# Mutating a nanobody against a DUF7041 domain-containing protein

Our target is a DUF7041 domain-containing protein from Araneoidea.

Target sequence: MPNEWDSNQISHVVVKPPPFWKHNPVLWFGRLEAQFELAKILNDTTKFNYVLSAVESDILNSVSDLVLKPPENGKYDALKKRLIKVHSESEDSNIRILL

Starting nanobody, numbered sequentially along the chain: QLQLVESGGGLVQAGGSLRLSCTASGFVIQVGWFRQGPGKEREFVASIKLATGTTYYADSVKGRFTISRDNAKNTLYLQMNSLKSEDTAVYYCATGERFSFDYYLPSSYKYWGKGTRVTVSS

Predicted structure:
Amino acid sequence: MPNEWDSNQISHVVVKPPPFWKHNPVLWFGRLEAQFELAKILNDTTKFNYVLSAVESDILNSVSDLVLKPPENGKYDALKKRLIKVHSESEDSNIRILL
Amino acid sequence: QLQLVESGGGLVQAGGSLRLSCTASGFVIQVGWFRQGPGKEREFVASIKLATGTTYYADSVKGRFTISRDNAKNTLYLQMNSLKSEDTAVYYCATGERFSFDYYLPSSYKYWGKGTRVTVSS
């Protein structure tokens, strides 16, 4: 039943991303990338899938064009940049309102 | 709230074919098909990761069942060919709050349809 992901899931016990921090996505990606470095994860699609596993679908809906039709290469960087852009701008607006 | 609706179940002769549908009311990233036969636990049938179109199948259905999708209708299909009596079950489609690497586990999925019954007669 399981495919190659189940083999990789045994090795993936080392990488368990925290739930996405929409209030500080830059720091969240920094911590995720530290985990990738420690686990020696280099594959673009593997990194992309880790982000998909840590970000809830309602948040991913705001970037659904990228999620449903990712580029062939650079999927992780494209998703990272888009999530940072969308949520950093929204959080800046909310912070200004509260000030 | 996200809702999933299965349809297309019915009575079919062994060796026949049937196509199930799963229509979602909103954005989904991963869909799993599961089934529950009489007196049995819910078991994995097939799944699709919508970002890449990657599909996975239980060994018992591989080569006989195929997932496809209609992007315009936000609908997934499960084409079931060469049906056997052991395929008799209630079939469910399901999705989670996020993508799960454990696509074959029911616990990976939060939102479930009500199911559609498939009966395969000899």

None of these binders has been made or tested; the structures and binding effects are all predictions.

## Leu50Met and Thr52Trp

We begin in the binder's second loop, CDR2, with Leu50Met and Thr52Trp, and the modelled interface improves. Met50, like the leucine, only grazes the target. Thr52 has no stable partner, whereas tryptophan lies against target Pro70 and Lys75, although binder Phe99 loses touch with target Asn49. Aromatic faces suit proline rings and lysine's hydrocarbon stem, which might help, but we cannot separate the mutations. This design becomes the reference, our best so far and the basis for the next step.

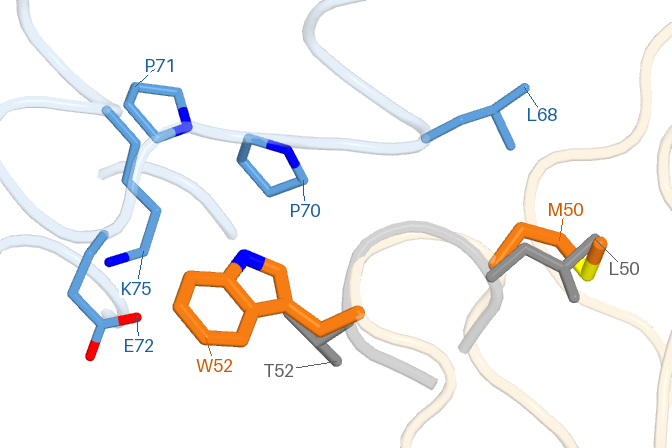
Thr52Trp and Leu50Met, with old side chains gray and new ones orange, beside target Leu68, Pro70 and Lys75 in blue. These views use one predicted model apiece and draw its polar contacts as dashes; the text counts only contacts that most of the models share.

## Phe27Leu, Ile29Val and Met50His

With Phe27Leu, Ile29Val and Met50His, the modelled interface deteriorates sharply. In the reference's CDR1, Phe27 lies along the target's helical stretch from Ser57 to Leu68, and Ile29 meets target Leu52 and Leu60. The variant cannot be placed reliably. Shrinking both side chains may leave that surface underfilled, though the polar His50 could contribute.

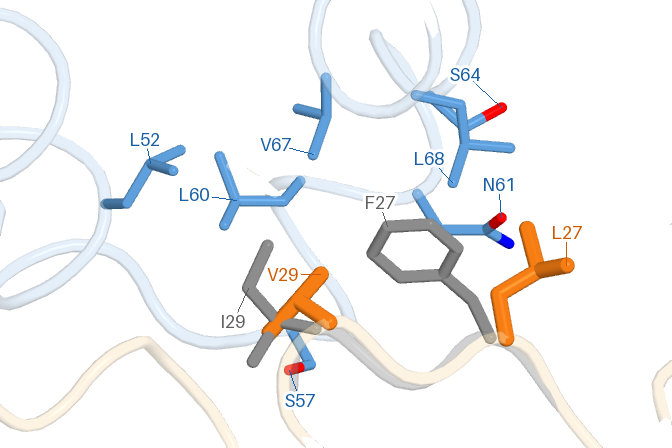
Phe27Leu and Ile29Val laid onto the reference pose, near target Leu52, Leu60 and Val67.

## Lys49Leu and Gly96Asn

Next come Lys49Leu in CDR2 and Gly96Asn in CDR3. The modelled interface deteriorates. Binder position 49 trades a hydrogen bond to target Asn49 for packing against target Leu52, while position 96 still only brushes target Ser57. Binder Phe99 also loses its backbone hydrogen bond to Leu52. The new packing apparently fails to repay the lost bonds.

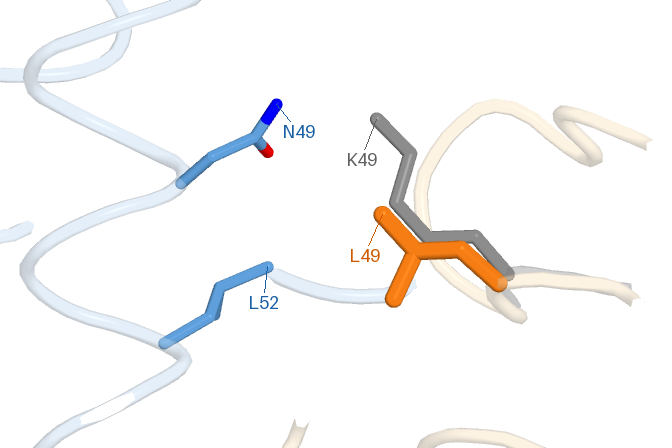
Lys49Leu beside target Asn49 and Leu52.

## Trp52Leu and Phe101Gln

Under Trp52Leu and Phe101Gln, the modelled interface deteriorates. Binder Leu52 makes only glancing contacts. In CDR3, Phe101 rests against target Asn49, Tyr50 and Ser53, whereas glutamine just reaches target Trp5. Binder Ile29, Lys49 and Arg98 lose contacts too, so removing the rings seems to loosen the wider fit.

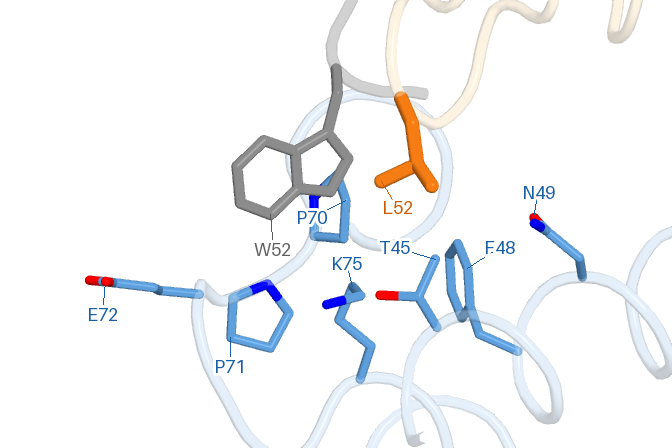
Trp52Leu near target Thr45, Asn49 and Pro70.

## Trp52Leu and Phe101Leu

Now pair Trp52Leu with Phe101Leu, and the modelled interface deteriorates severely. Binder Leu52 settles against target Phe48 and Lys75, but Leu101 finds no lasting partner, and binder Lys49 and Arg98 again lose contacts. Only position 101 differs from the previous step, so hydrophobicity alone does not appear to be enough there.

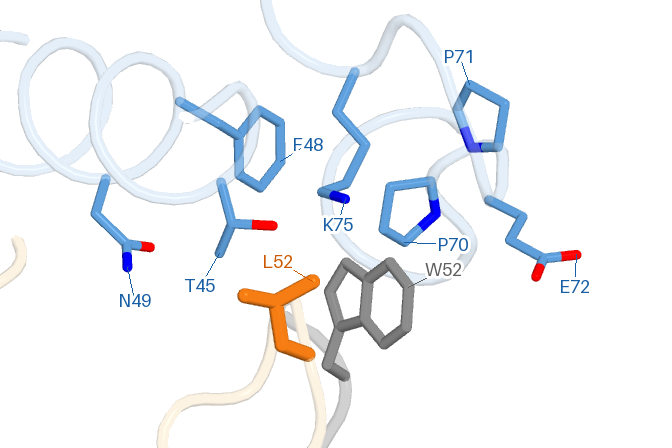
Trp52Leu near target Phe48, Pro70 and Lys75.

## Phe27Tyr and Glu97Arg

Phe27Tyr and Glu97Arg bring a large deterioration in the modelled interface, leaving no dependable pose. Binder Glu97 sits near the like-charged target Glu56, so arginine could in principle relieve repulsion. Tyrosine, however, adds a hydroxyl where Phe27 is surrounded by target residues including Leu60 and Val67, and it may be hard to accommodate.

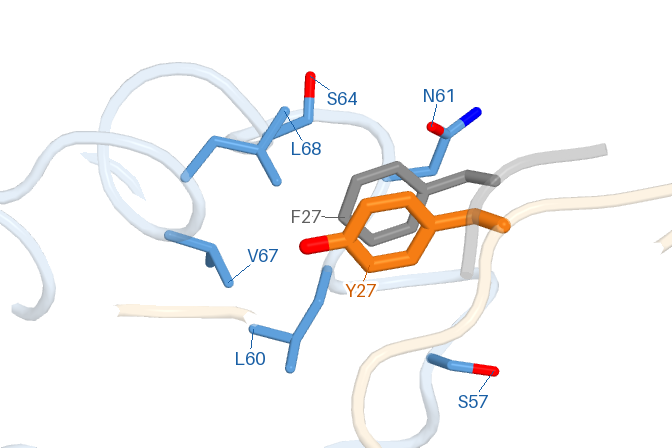
Phe27Tyr among target Leu60, Asn61, Ser64 and Val67.

## Glu97Arg and Phe99Leu

Glu97Arg with Phe99Leu leaves the modelled interface essentially unchanged, and the reference stays. These CDR3 positions keep their backbone-to-backbone hydrogen bonds, 97 with target Ser57 and 99 with target Leu52, although binder Lys49 loses its bond. Backbone pairing needs no particular side chain, which may explain the tolerance. This also casts suspicion on Phe27Tyr in the previous step.

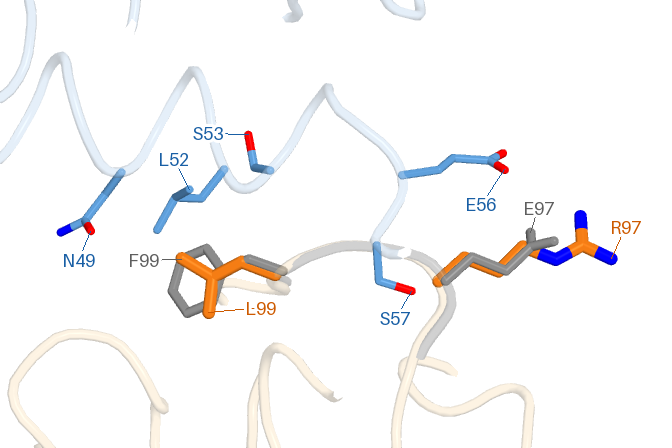
Phe99Leu and Glu97Arg beside target Leu52, Glu56 and Ser57.

## Ile29Phe and Phe99Tyr

The next step makes Ile29Phe and Phe99Tyr, and the modelled interface deteriorates greatly. Both original residues touch target Leu52, so enlarging them together could crowd it. Without a trustworthy pose, we cannot assign the loss to either.

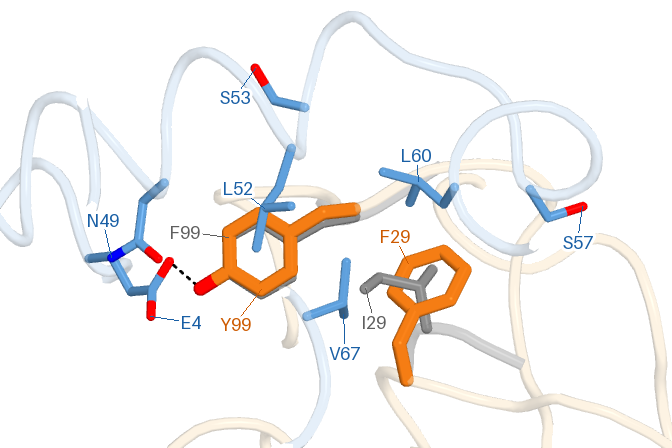
Phe99Tyr and Ile29Phe around target Leu52, Ser53 and Leu60.

## Lys49Leu and Phe101Met

Combine Lys49Leu with Phe101Met, and the modelled interface deteriorates steeply, with no credible placement of the binder. Leucine cannot make lysine's hydrogen bond to target Asn49, and flexible methionine lacks the flat face that Phe101 offers target Tyr50. Either loss could matter.

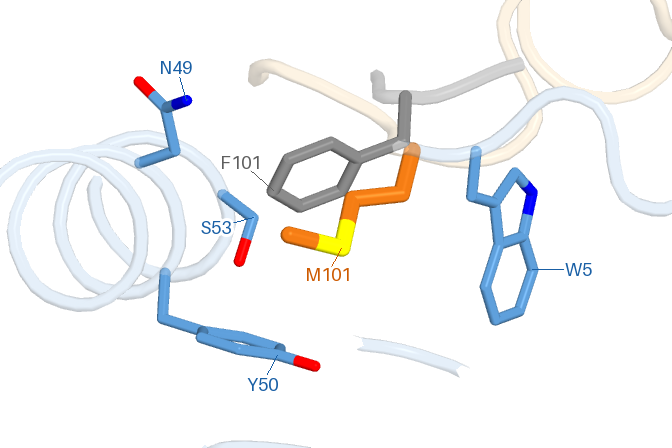
Phe101Met near target Trp5, Asn49, Tyr50 and Ser53.

## Ile29Leu, Ala51Leu and Glu97Leu

Ile29Leu, Ala51Leu and Glu97Leu put a leucine in each loop. The modelled interface deteriorates badly, and the pose becomes uncertain. Binder Ala51 already touches target Val67 with just a methyl group, so leucine may be too bulky, though the other mutations could share the responsibility.

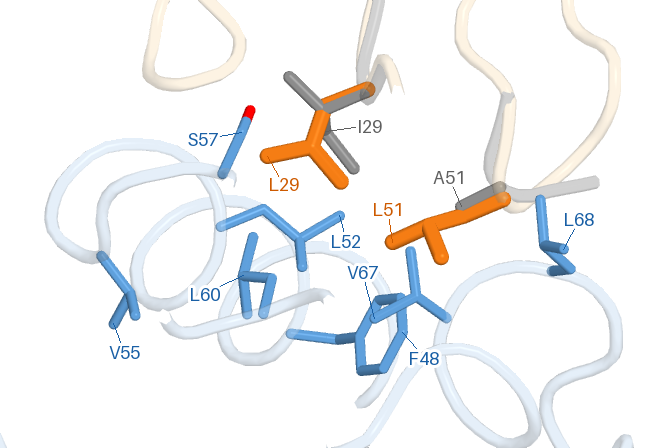
Ala51Leu and Ile29Leu laid onto the reference pose, near target Phe48, Leu52 and Val67.

## Ala51Val, Phe99Met and Phe101Ile

After Ala51Val, Phe99Met and Phe101Ile, we see a severe deterioration in the modelled interface and no reliable pose. Bulk is added beside target Val67, while both CDR3 rings touching target Ser53 disappear. A poorer match of shapes is a plausible reading.

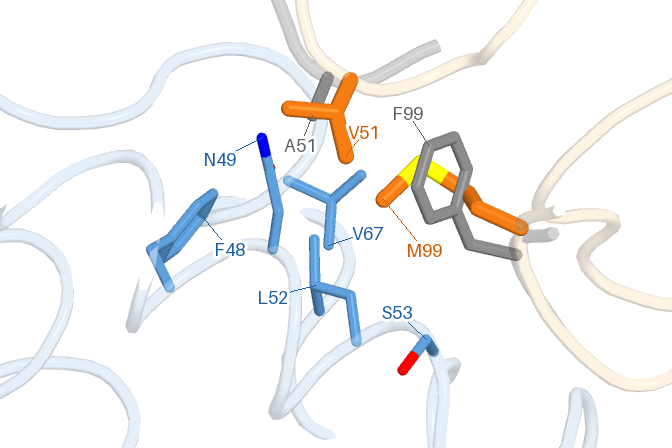
Ala51Val and Phe99Met near target Phe48, Leu52, Ser53 and Val67.

## Trp52Lys and Phe99Asn

What about Trp52Lys with Phe99Asn? The modelled interface deteriorates sharply, and the binder's position is unresolved. Lysine would bring a positive charge near target Lys75, and asparagine would offer target Leu52 little nonpolar surface. Both are possible costs.

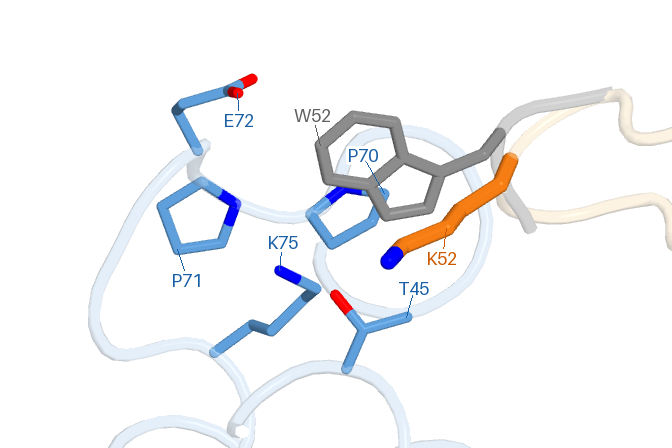
Trp52Lys laid onto the reference pose, near target Pro70, Glu72 and Lys75.

## Ile29His and Phe99Leu

Ile29His and Phe99Leu make the modelled interface deteriorate greatly, with no convincing pose. We have seen Leu99 tolerated alongside Arg97, so histidine is the likelier cause: it puts a polar ring where isoleucine meets target Leu52 and Leu60.

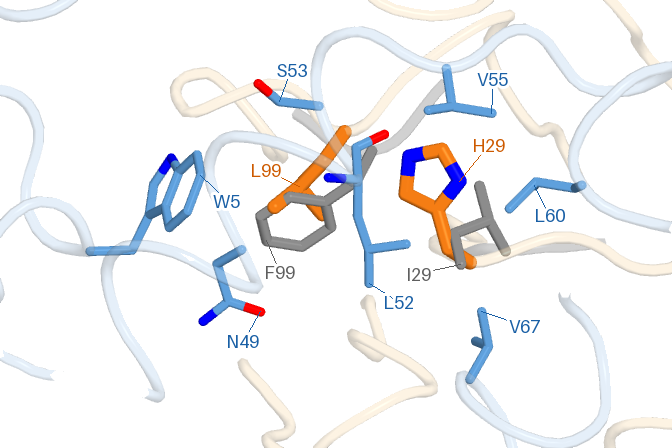
Phe99Leu and Ile29His near target Leu52, Ser53 and Leu60.

## Lys49Gln, Trp52Tyr and Phe99Tyr

With Lys49Gln, Trp52Tyr and Phe99Tyr, the modelled interface improves, and all three enter the reference. Glutamine preserves the hydrogen bond to target Asn49. Tyr52 keeps target Pro70 and Lys75 and adds Thr45 and Phe48, while binder Tyr99 retains phenylalanine's packing and backbone bond. No single mutation can take the credit, but Tyr99's acceptance points to Ile29Phe as the trouble in their earlier pairing.

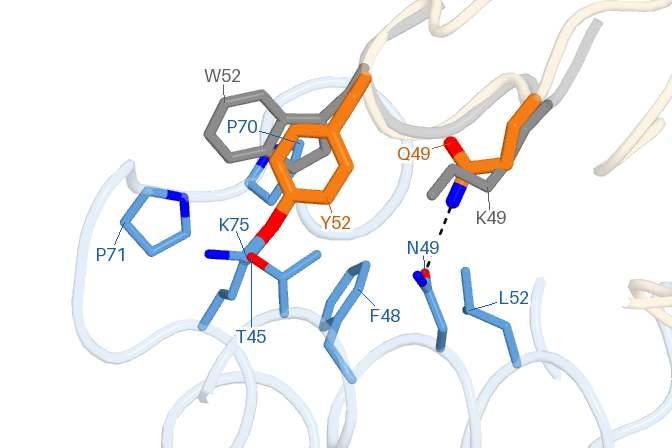
Trp52Tyr and Lys49Gln beside target Thr45, Phe48, Asn49 and Pro70.

## Phe27Tyr and Tyr99Ala

From this reference, Phe27Tyr and Tyr99Ala cause the modelled interface to deteriorate heavily. No pose can be trusted. Alanine removes the ring covering target Leu52 and Ser53, and the hydroxyl at binder position 27 may again fit poorly against the helix.

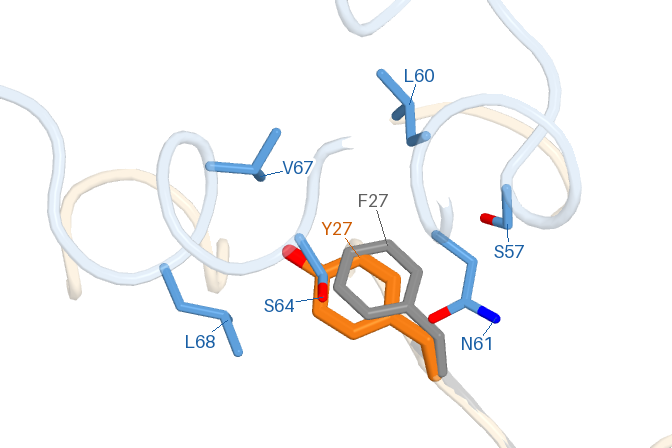
Phe27Tyr laid onto the reference pose, among target Leu60, Asn61, Ser64 and Leu68.

## Tyr52Thr and Thr54Ser

Tyr52Thr and Thr54Ser both shrink CDR2 side chains, and the modelled interface improves, giving a new reference. Thr52 keeps only target Phe48, and binder position 54 has no persistent contact before or after. These contacts do not explain the gain, but a ring at position 52 is evidently dispensable here.

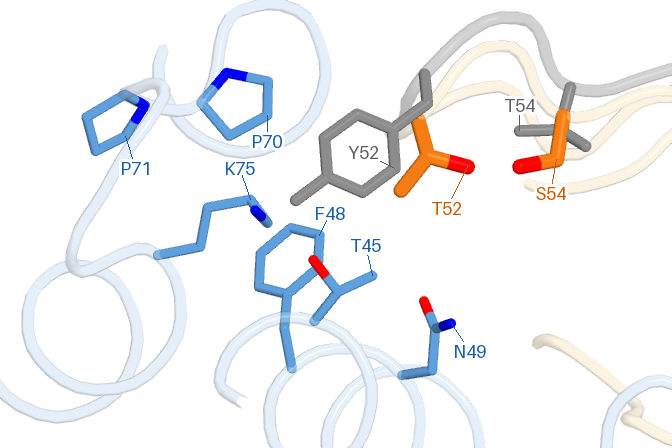
Tyr52Thr and Thr54Ser with target Thr45, Phe48, Pro70 and Lys75.

## Met50Leu, Tyr56His and Tyr104Phe

Through Met50Leu, Tyr56His and Tyr104Phe, the modelled interface holds about level, so we keep the reference. Position 50 still skims target Leu68. Binder position 56, just past CDR2, loses its hydrogen bond and packing with target Glu4, and position 104 in CDR3 loses target Asn3. These contacts near the target's N-terminus seem to contribute little.

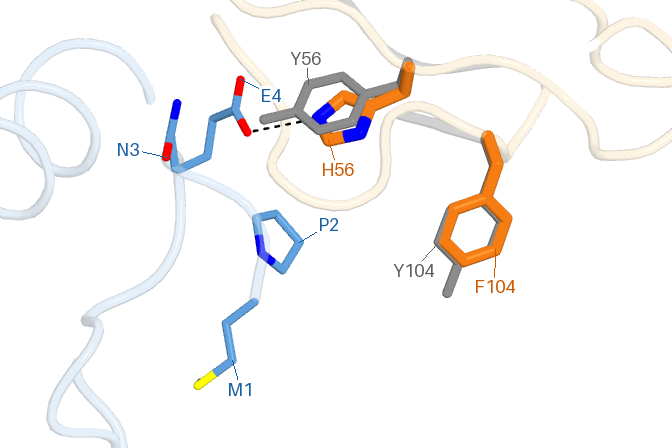
Tyr56His and Tyr104Phe near target Met1, Pro2, Asn3 and Glu4.

## Ala51Glu, Arg98Asn and Tyr99Ala

When Ala51Glu, Arg98Asn and Tyr99Ala arrive together, the modelled interface deteriorates drastically, leaving no secure pose. Each could hurt. Glutamate brings charge to the nonpolar target Phe48 and Val67, asparagine gives up Arg98's salt bridge with target Glu56, and alanine strips packing from target Leu52.

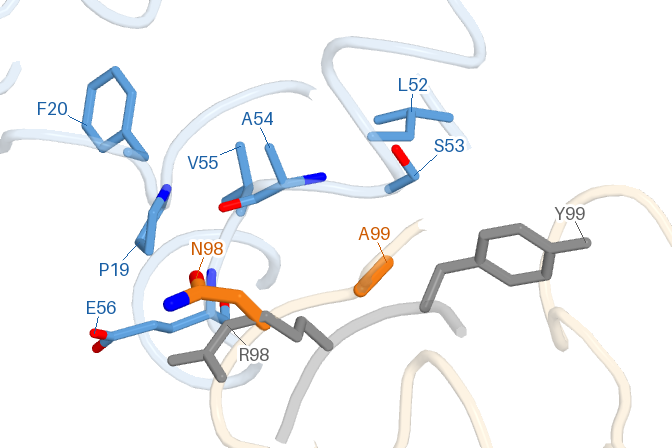
Arg98Asn and Tyr99Ala near target Leu52, Ser53, Ala54 and Glu56.

## Lys49Gln, Leu50Met, Thr54Ser and Phe99Tyr together

The best design overall is the reference left by Tyr52Thr and Thr54Ser. With position 52 back at threonine, it differs from the start by Lys49Gln, Leu50Met, Thr54Ser and Phe99Tyr. Its modelled interface is greatly improved and confidently predicted.

Final sequence: QLQLVESGGGLVQAGGSLRLSCTASGFVIQVGWFRQGPGKEREFVASIQMATGSTYYADSVKGRFTISRDNAKNTLYLQMNSLKSEDTAVYYCATGERYSFDYYLPSSYKYWGKGTRVTVSS

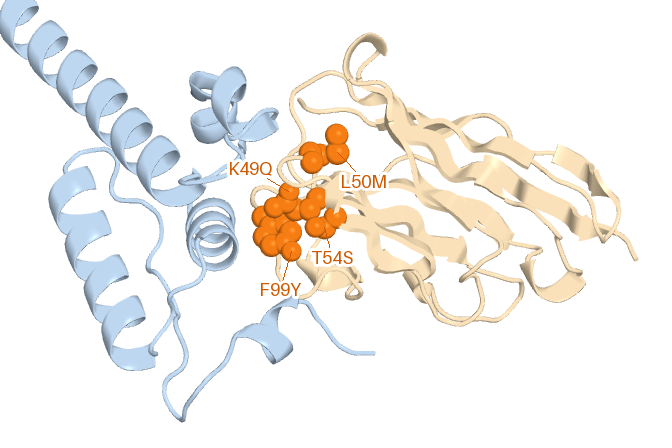
The final complex, with the target pale blue, the binder pale orange and the side chains that differ from the start as orange spheres.

So what does this target want? In CDR1, the predictions favor Phe27 along the helix around target Leu60, and Ile29 against target Leu52 and Leu60. In CDR3, they favor backbone hydrogen bonds from positions 97 and 99, Arg98 opposite target Glu56, a substantial side chain such as tyrosine at 99, and Phe101 against target Tyr50. In CDR2, they favor a hydrogen-bonding residue such as glutamine at 49 and a small alanine at 51, while 52 can be threonine or aromatic.

Because the mutations come in groups, the cautions are inferences. The predictions argue against reshaping binder positions 27 and 29 or making them more polar, adding bulk or charge at 51, putting leucine at 49, cutting 99 down to alanine or asparagine, and removing the ring at 101.